Mutating a minibinder against a Shewanella YqcC-like protein

The target is a YqcC-like domain-containing protein from Shewanella, and the sequence here may be just one domain of it. Its site combines two loops, both containing proline and threonine, with neighbouring helices that supply aromatic and other side chains. All structures and changes in binding described here are computational predictions, not experimental observations.

Target sequence: MRTVNAREKLLALETELAKQGLLSTVAPTEQALASTTPFACDVMPFEQWLQFIFLPKMHYLIDNQMPLPTAISIAPMAEHVWAANIEYKRVIQLLTELDALLSHAP

Starting minibinder, 79 residues: SDVIDNYTDPREALEAFFKELKEKHKGSERAMRIVRTLEKAMMGLLEIYADDDTNEQLMVSVRASAVFSIRFLRSYGVN

A model of the two together, with the target as the first chain:
Amino acid sequence: MRTVNAREKLLALETELAKQGLLSTVAPTEQALASTTPFACDVMPFEQWLQFIFLPKMHYLIDNQMPLPTAISIAPMAEHVWAANIEYKRVIQLLTELDALLSHAP
Amino acid sequence: SDVIDNYTDPREALEAFFKELKEKHKGSERAMRIVRTLEKAMMGLLEIYADDDTNEQLMVSVRASAVFSIRFLRSYGVN
């Protein structure tokens, strides 16, 4: 049940990212994908971390019935990065809902 | 110096870093809220990376998380 809700939220997030033109057709280099910096913020835009690192990992965990992260907080980074981008408020809202879902918040 | 250097286990090192950070900011509810948010975020990122990375690589990630957290706090006026 919780994993079904998580999958639905991930798909909604992907749809909204596409709608806002935030998805890239060009993947980061292997070097960039190996970044050890939080959110890979030294080597890629936040939306590319979502698209190429976070989302594939989440789908992988769900597909393999593995435990999902329970100590996650992505929305504050989105709020920080997109403070001047009111048009991304729906993306931020979906990330807030995902954070709450994964952290077992009622 | 840096509390992270006292640990070989990445999770323990990151936990120790945030324990120190919480002690430093315990007098400010606003700062503590940000610190607790950062702790949740950085521990979650460590979980995401642990599957594919060596212990040595995870320790690099822990140090990067500490630097990121301090810079994030400064961006909100917390020193």
């Amino acid at each position: 049940m919780r994993t079904v809700n998580a999958r639905e939220k991930l798909l909604a997030l992907e749809t909204e990212l596409a709608k806002q033109g935030l998805l890239s057709t060009v993947a980061p280099t292997e070097q960039a994908l190996a970044s050890t910096t939080p959110f890979a913020c030294d080597v890629m835009p936040f939306e590319q971390w979502l698209q190429f690192i976070f989302l594939p990992k989440m789908h992988y965990l769900i597909d393999n019935q593995m435990p999902l992260p329970t100590a996650i907080s992505i929305a504050p980074m989105a709020e920080h990065v997109w403070a001047a981008n009111i048009e991304y408020k729906r993306v931020i809202q979906l990330l807030t809902e995902l954070d709450a879902l994964l952290s077992h918040a009622p | 110096s840096d509390v992270i250097d006292n640990y070989t286990d990445p999770r323990e090192a990151l936990e120790a870093f945030f324990k120190e950070l919480k002690e430093k900011h315990k007098g400010s509810e606003r700062a503590m809220r940000i610190v607790r948010t950062l702790e949740k975020a950085m521990m979650g990122l460590l979980e995401i990376y642990a599957d594919d990375d060596t212990n040595e690589q995870l320790m690099v990630s822990v140090r990067a998380s500490a630097v990121f957290s301090i810079r994030f706090l400064r961006s909100y006026g917390v020193n």

The binder meets the site with its second and third helices. Each variant is made from, and compared with, the reference, meaning the best design so far. The starting design is the first reference.

1. What does F68M do in the binder's third helix? Predicted affinity decreases. Phe68 rests against the target's Pro38, Phe39, Cys41 and Met77, bridging a loop and a helix. The methionine variant cannot be placed reliably, so its contacts are unknown, but a flexible chain may fill this space less well than a flat ring. Phe68 stays.

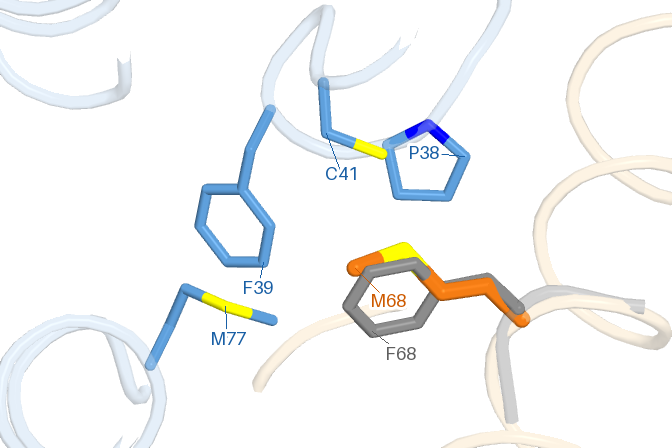
F68M, with the old side chain in gray, the new one in orange, and target residues Pro38, Phe39, Cys41 and Met77 in blue. The close-ups each come from a single predicted structure, whose polar contacts are dashed; the text goes by what most predictions agree on, which may be fewer bonds.

2. Does S65A, on the same helix, make a difference? It is predicted to be tolerated, with no real gain. Serine and alanine alike only graze the target's Pro38, which suggests that the hydroxyl contributes little. The reference is unchanged.

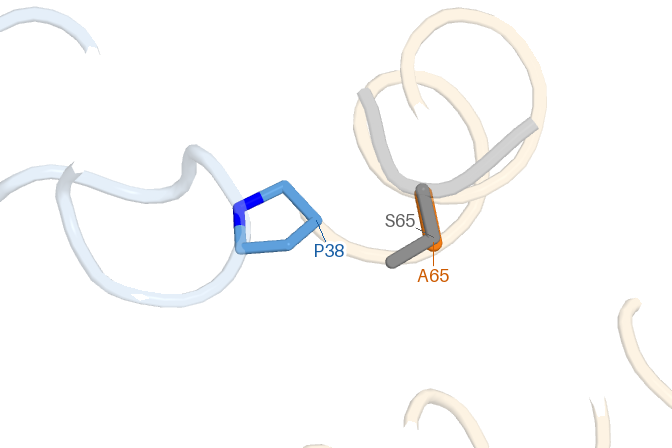
S65A beside the target's Pro38.

3. How does F68L fare? It is disfavored by the calculation and is dropped. As with methionine, no dependable bound arrangement emerges. Both replacements are hydrophobic, so the target surface around Pro38, Phe39, Cys41 and Met77 seems to need the particular shape of phenylalanine as well as its nonpolar character.

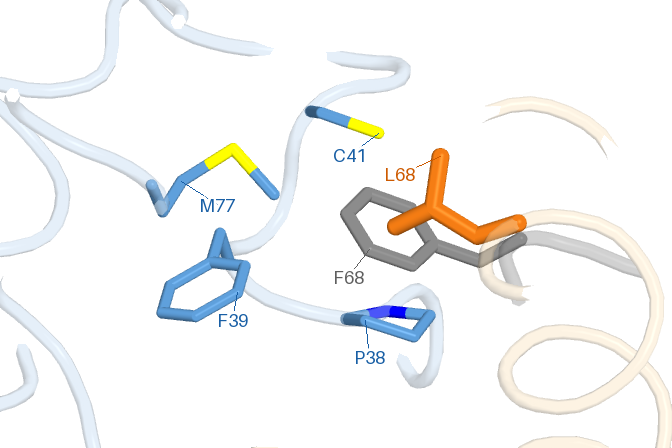
F68L with target residues Pro38, Phe39, Cys41 and Met77.

4. What follows from S61F, earlier in the third helix? The modelled interaction gets stronger. Ser61 hardly reaches the target's Thr36, whereas Phe61 lies against both Thr36 and Pro38. Aromatic rings often pair well with proline, and covering more of this loop plausibly explains the gain. This variant becomes the reference.

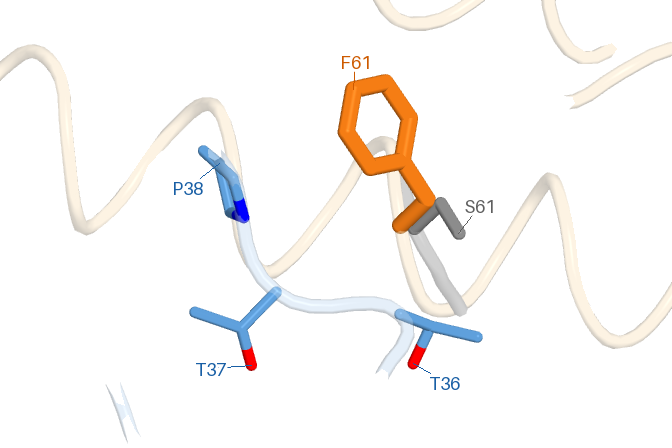
S61F next to the target's Thr36, Thr37 and Pro38.

5. What is the effect of G44K in the second helix? It is predicted to be severely damaging. Gly44 forms a backbone-to-backbone hydrogen bond with the target's Ala71, so the chains run very close here. The lysine variant has no trustworthy placement, and a likely reason is that so tight an approach leaves no room for a long side chain. Glycine is kept.

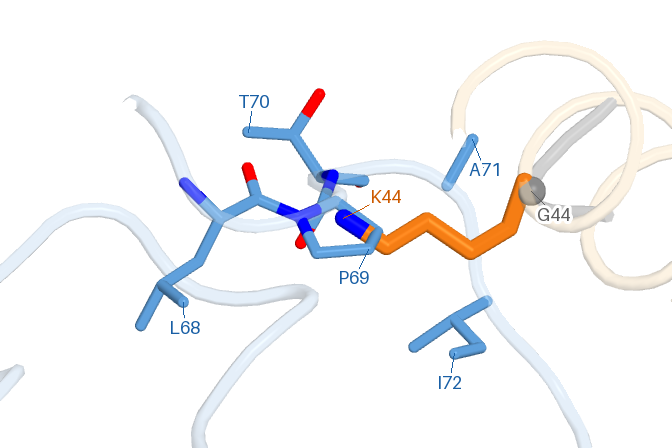
G44K laid onto the earlier design's pose, with target residues Leu68 through Ile72.

6. How does F72L, in the third helix, compare with the reference? The two are about level by the score. Leucine preserves the contact that Phe72 makes with the target's His80, so a ring seems unnecessary here. Elsewhere, binder Ala64 meets target Thr37, while binder Gly44 loses its hydrogen bond to target Ala71. The mutation is not carried forward.

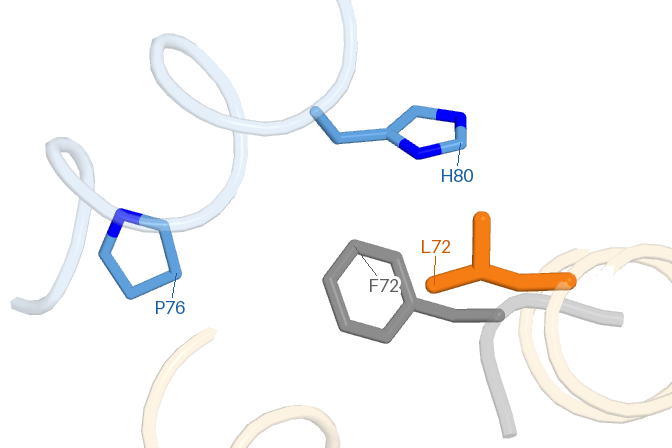
F72L near the target's Pro76 and His80.

7. What happens with F61L? The modelled interaction gets weaker. Leu61 still touches the target's Pro38 but gives up Thr36, and a contact gained between binder Glu47 and target Pro69 does not make up the difference. In this reference, leucine may fit the loop less well than the ring does. Phe61 remains.

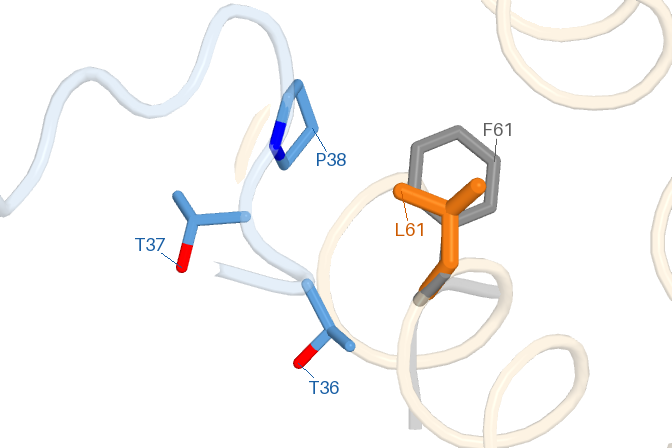
F61L alongside target residues Thr36, Thr37 and Pro38.

8. What does A41M do in the second helix? Predicted affinity increases greatly. Ala41 contacts only the target's Ser73, while Met41 also reaches Phe39, Pro76 and Met77, probably filling a hydrophobic space that alanine leaves open. Binder Glu47, Ile48 and Ala64 gain contacts with target Pro69, Ile72 and Thr37, respectively, although the backbone hydrogen bond from binder Gly44 is lost. The reference is now A41M/S61F.

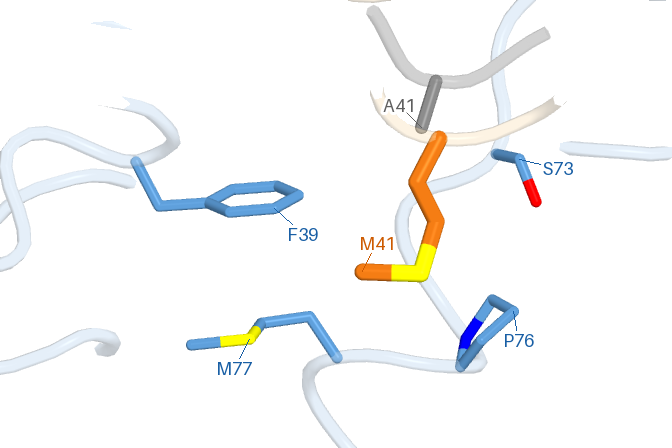
A41M among the target's Phe39, Ser73, Pro76 and Met77.

9. How does the new reference respond to F68W? The variant is inferior by the score and is set aside. Trp68 retains the target's Pro38, Cys41 and Met77 but loses Phe39, and binder Ala64 parts from target Thr37. The larger ring system may sit differently and shift the helix. Together with the methionine and leucine results, this points to a close shape preference for phenylalanine.

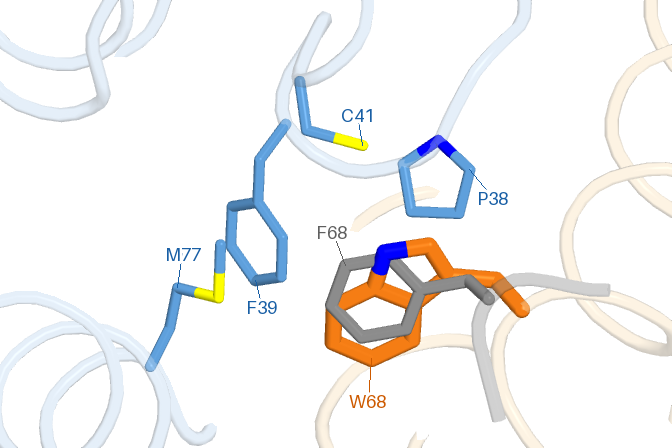
F68W with the target's Pro38, Phe39, Cys41 and Met77.

10. Does F61T alter the prediction? Predicted affinity stays about the same, and Phe61 is retained. Thr61 loses the target's Pro38 and only brushes Thr36. Meanwhile, binder Val60 settles against target Thr36, and binder Ala64 loses target Thr37. The valine may compensate, or the ring may matter less now that binder Met41 is present. The contacts alone do not explain why threonine is tolerated when leucine is not.

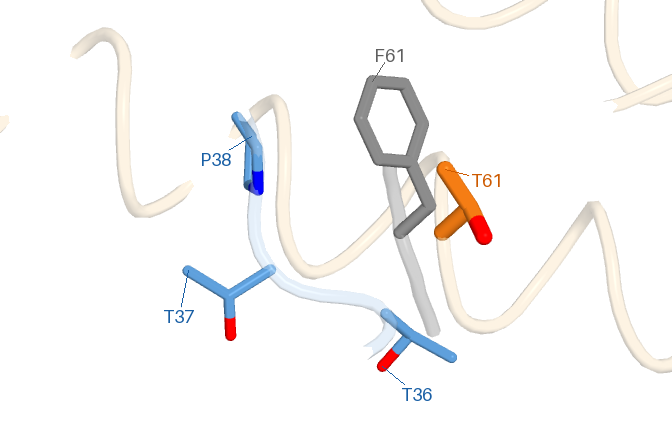
F61T beside target residues Thr36, Thr37 and Pro38.

11. What comes of I48V in the second helix? It is strongly disfavored by the calculation. Ile48 nestles among the target's Phe54, Pro69 and Ile72, whereas the valine variant yields no reliable model of the complex. Valine is only one carbon smaller, which suggests that this hydrophobic patch must be filled closely. Ile48 stays.

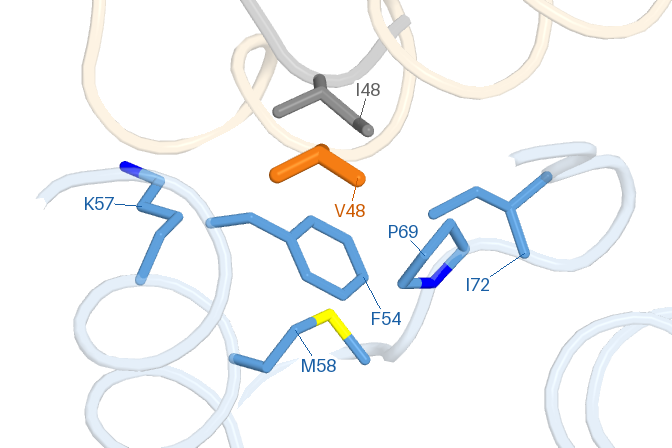
I48V with the target's Phe54, Lys57, Met58, Pro69 and Ile72.

12. Where does M41I leave the design? The modelled interaction is essentially unchanged. Ile41 keeps the target's Phe39 and Ser73 but no longer reaches Pro76 or Met77. A sizeable nonpolar side chain apparently suffices, even without methionine's full reach. The reference keeps Met41.

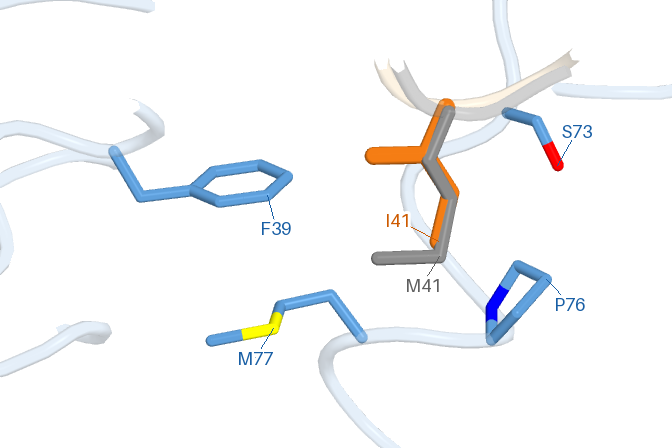
M41I near target residues Phe39, Ser73, Pro76 and Met77.

13. What about Y76F, near the end of the third helix? It is predicted to be tolerated but brings no advantage. Tyr76 both leans on the target's His80 and hydrogen-bonds to it, and Phe76 keeps only the ring contact. The bond seems to add little, perhaps because water can satisfy the histidine instead. Tyr76 remains.

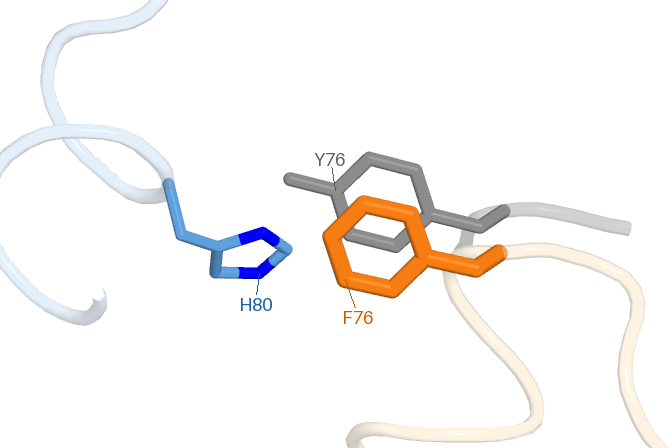
Y76F beside the target's His80.

14. How does M41T turn out? Predicted affinity decreases sharply. Thr41 touches the target's Phe39 and hydrogen-bonds to the backbone of Ser73, but loses Pro76 and Met77. Isoleucine loses those same partners at no evident cost, so threonine's smaller size and polar hydroxyl are the likelier causes. Binder Gly44 regains its bond to target Ala71, and binder Ile48 and Val60 meet target Lys57 and Thr36, respectively, without rescuing the variant. Met41 is kept.

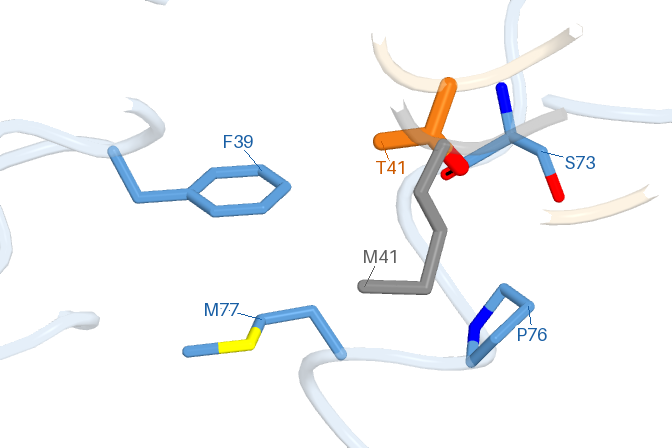
M41T with the target's Phe39, Ser73, Pro76 and Met77.

15. What is the result of V60A in the third helix? It is favored by the calculation. Val60 makes only marginal contact with the target's Thr36, while the smaller Ala60 sits against it. Removing the branch may let the helix approach the loop more comfortably, and alanine also generally suits helices better than valine. The reference becomes A41M/V60A/S61F.

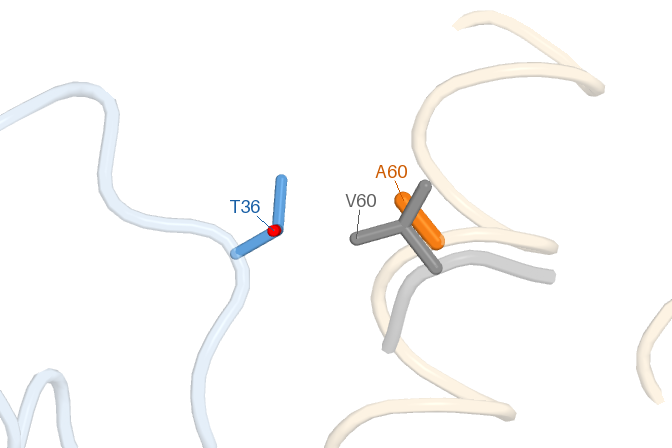
V60A next to the target's Thr36.

16. What does D53W do in the loop between the binder's second and third helices? It is predicted to be advantageous. Asp53 has no lasting contact with the target, but Trp53 reaches target Thr36, and binder Tyr49 gains a contact with target Ile53. The broad ring plausibly extends the buried surface, though removal of the negative charge could also contribute. The mutation joins the reference.

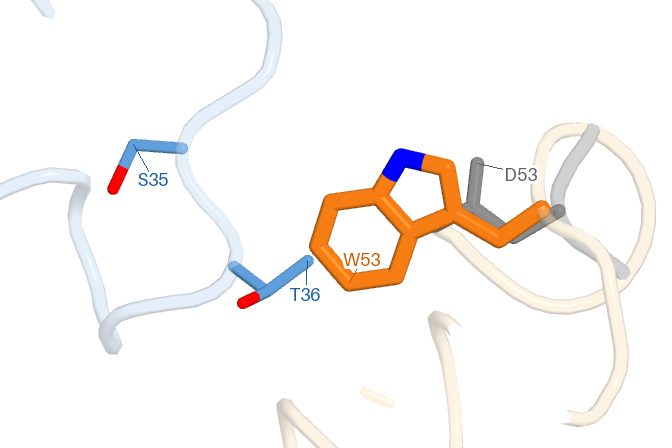
D53W near target residues Ser35 and Thr36.

17. How does K40T, in the second helix, affect the design? The calculation has no clear preference. Lys40 skims the target's Ala71 and Ser73, and Thr40 makes firmer contact with Ser73. That closer touch seems too minor to matter, and the reference keeps lysine.

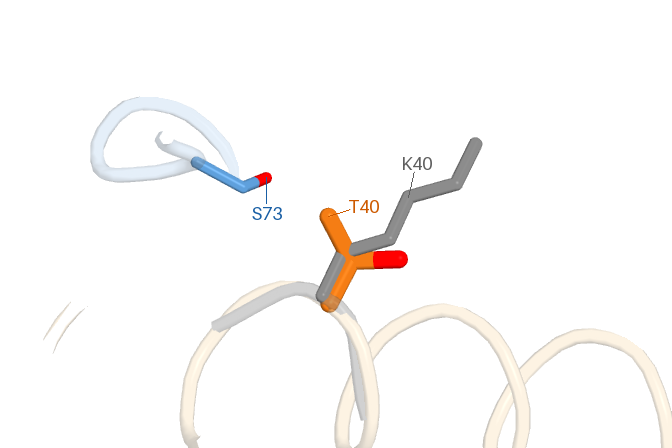
K40T beside the target's Ser73.

The best design overall is A41M/D53W/V60A/S61F, whose predicted affinity is far greater than that of the start.

Final sequence: SDVIDNYTDPREALEAFFKELKEKHKGSERAMRIVRTLEKMMMGLLEIYADDWTNEQLMAFVRASAVFSIRFLRSYGVN

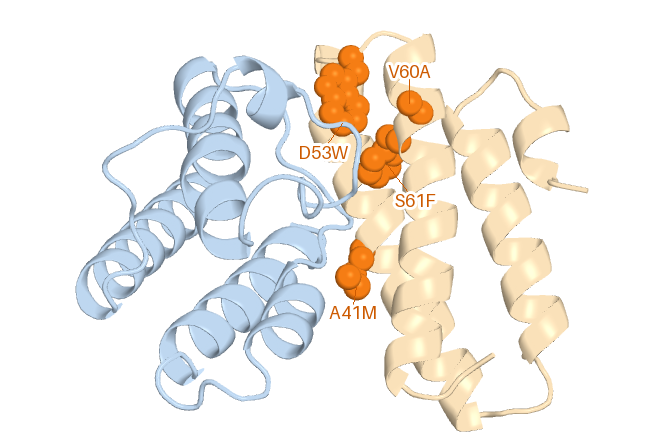
The whole final complex, with the target in pale blue, the binder in pale orange and the side chains that differ from the start as orange spheres.

The predictions favor a binder that fits hydrophobic side chains closely to this site. On the second helix, they favor a sizeable nonpolar residue at position 41, methionine or isoleucine, against the target's Phe39 and Ser73, and isoleucine at 48 against the target's Phe54 and Ile72. Glycine suits position 44, probably for its size, since its hydrogen bond can be lost without evident harm. On the third helix, they favor phenylalanine at 68, spanning the target's Pro38, Phe39, Cys41 and Met77.

Around the target's Thr36, the predictions favor binder Trp53, Ala60 and Phe61, although threonine does about as well at 61 with Met41 present. Binder positions 40, 65, 72 and 76 accept the substitutions tried. The choices to avoid, by the same calculations, are alanine or threonine at 41, lysine at 44, valine at 48, leucine at 61, and methionine, leucine or tryptophan at 68.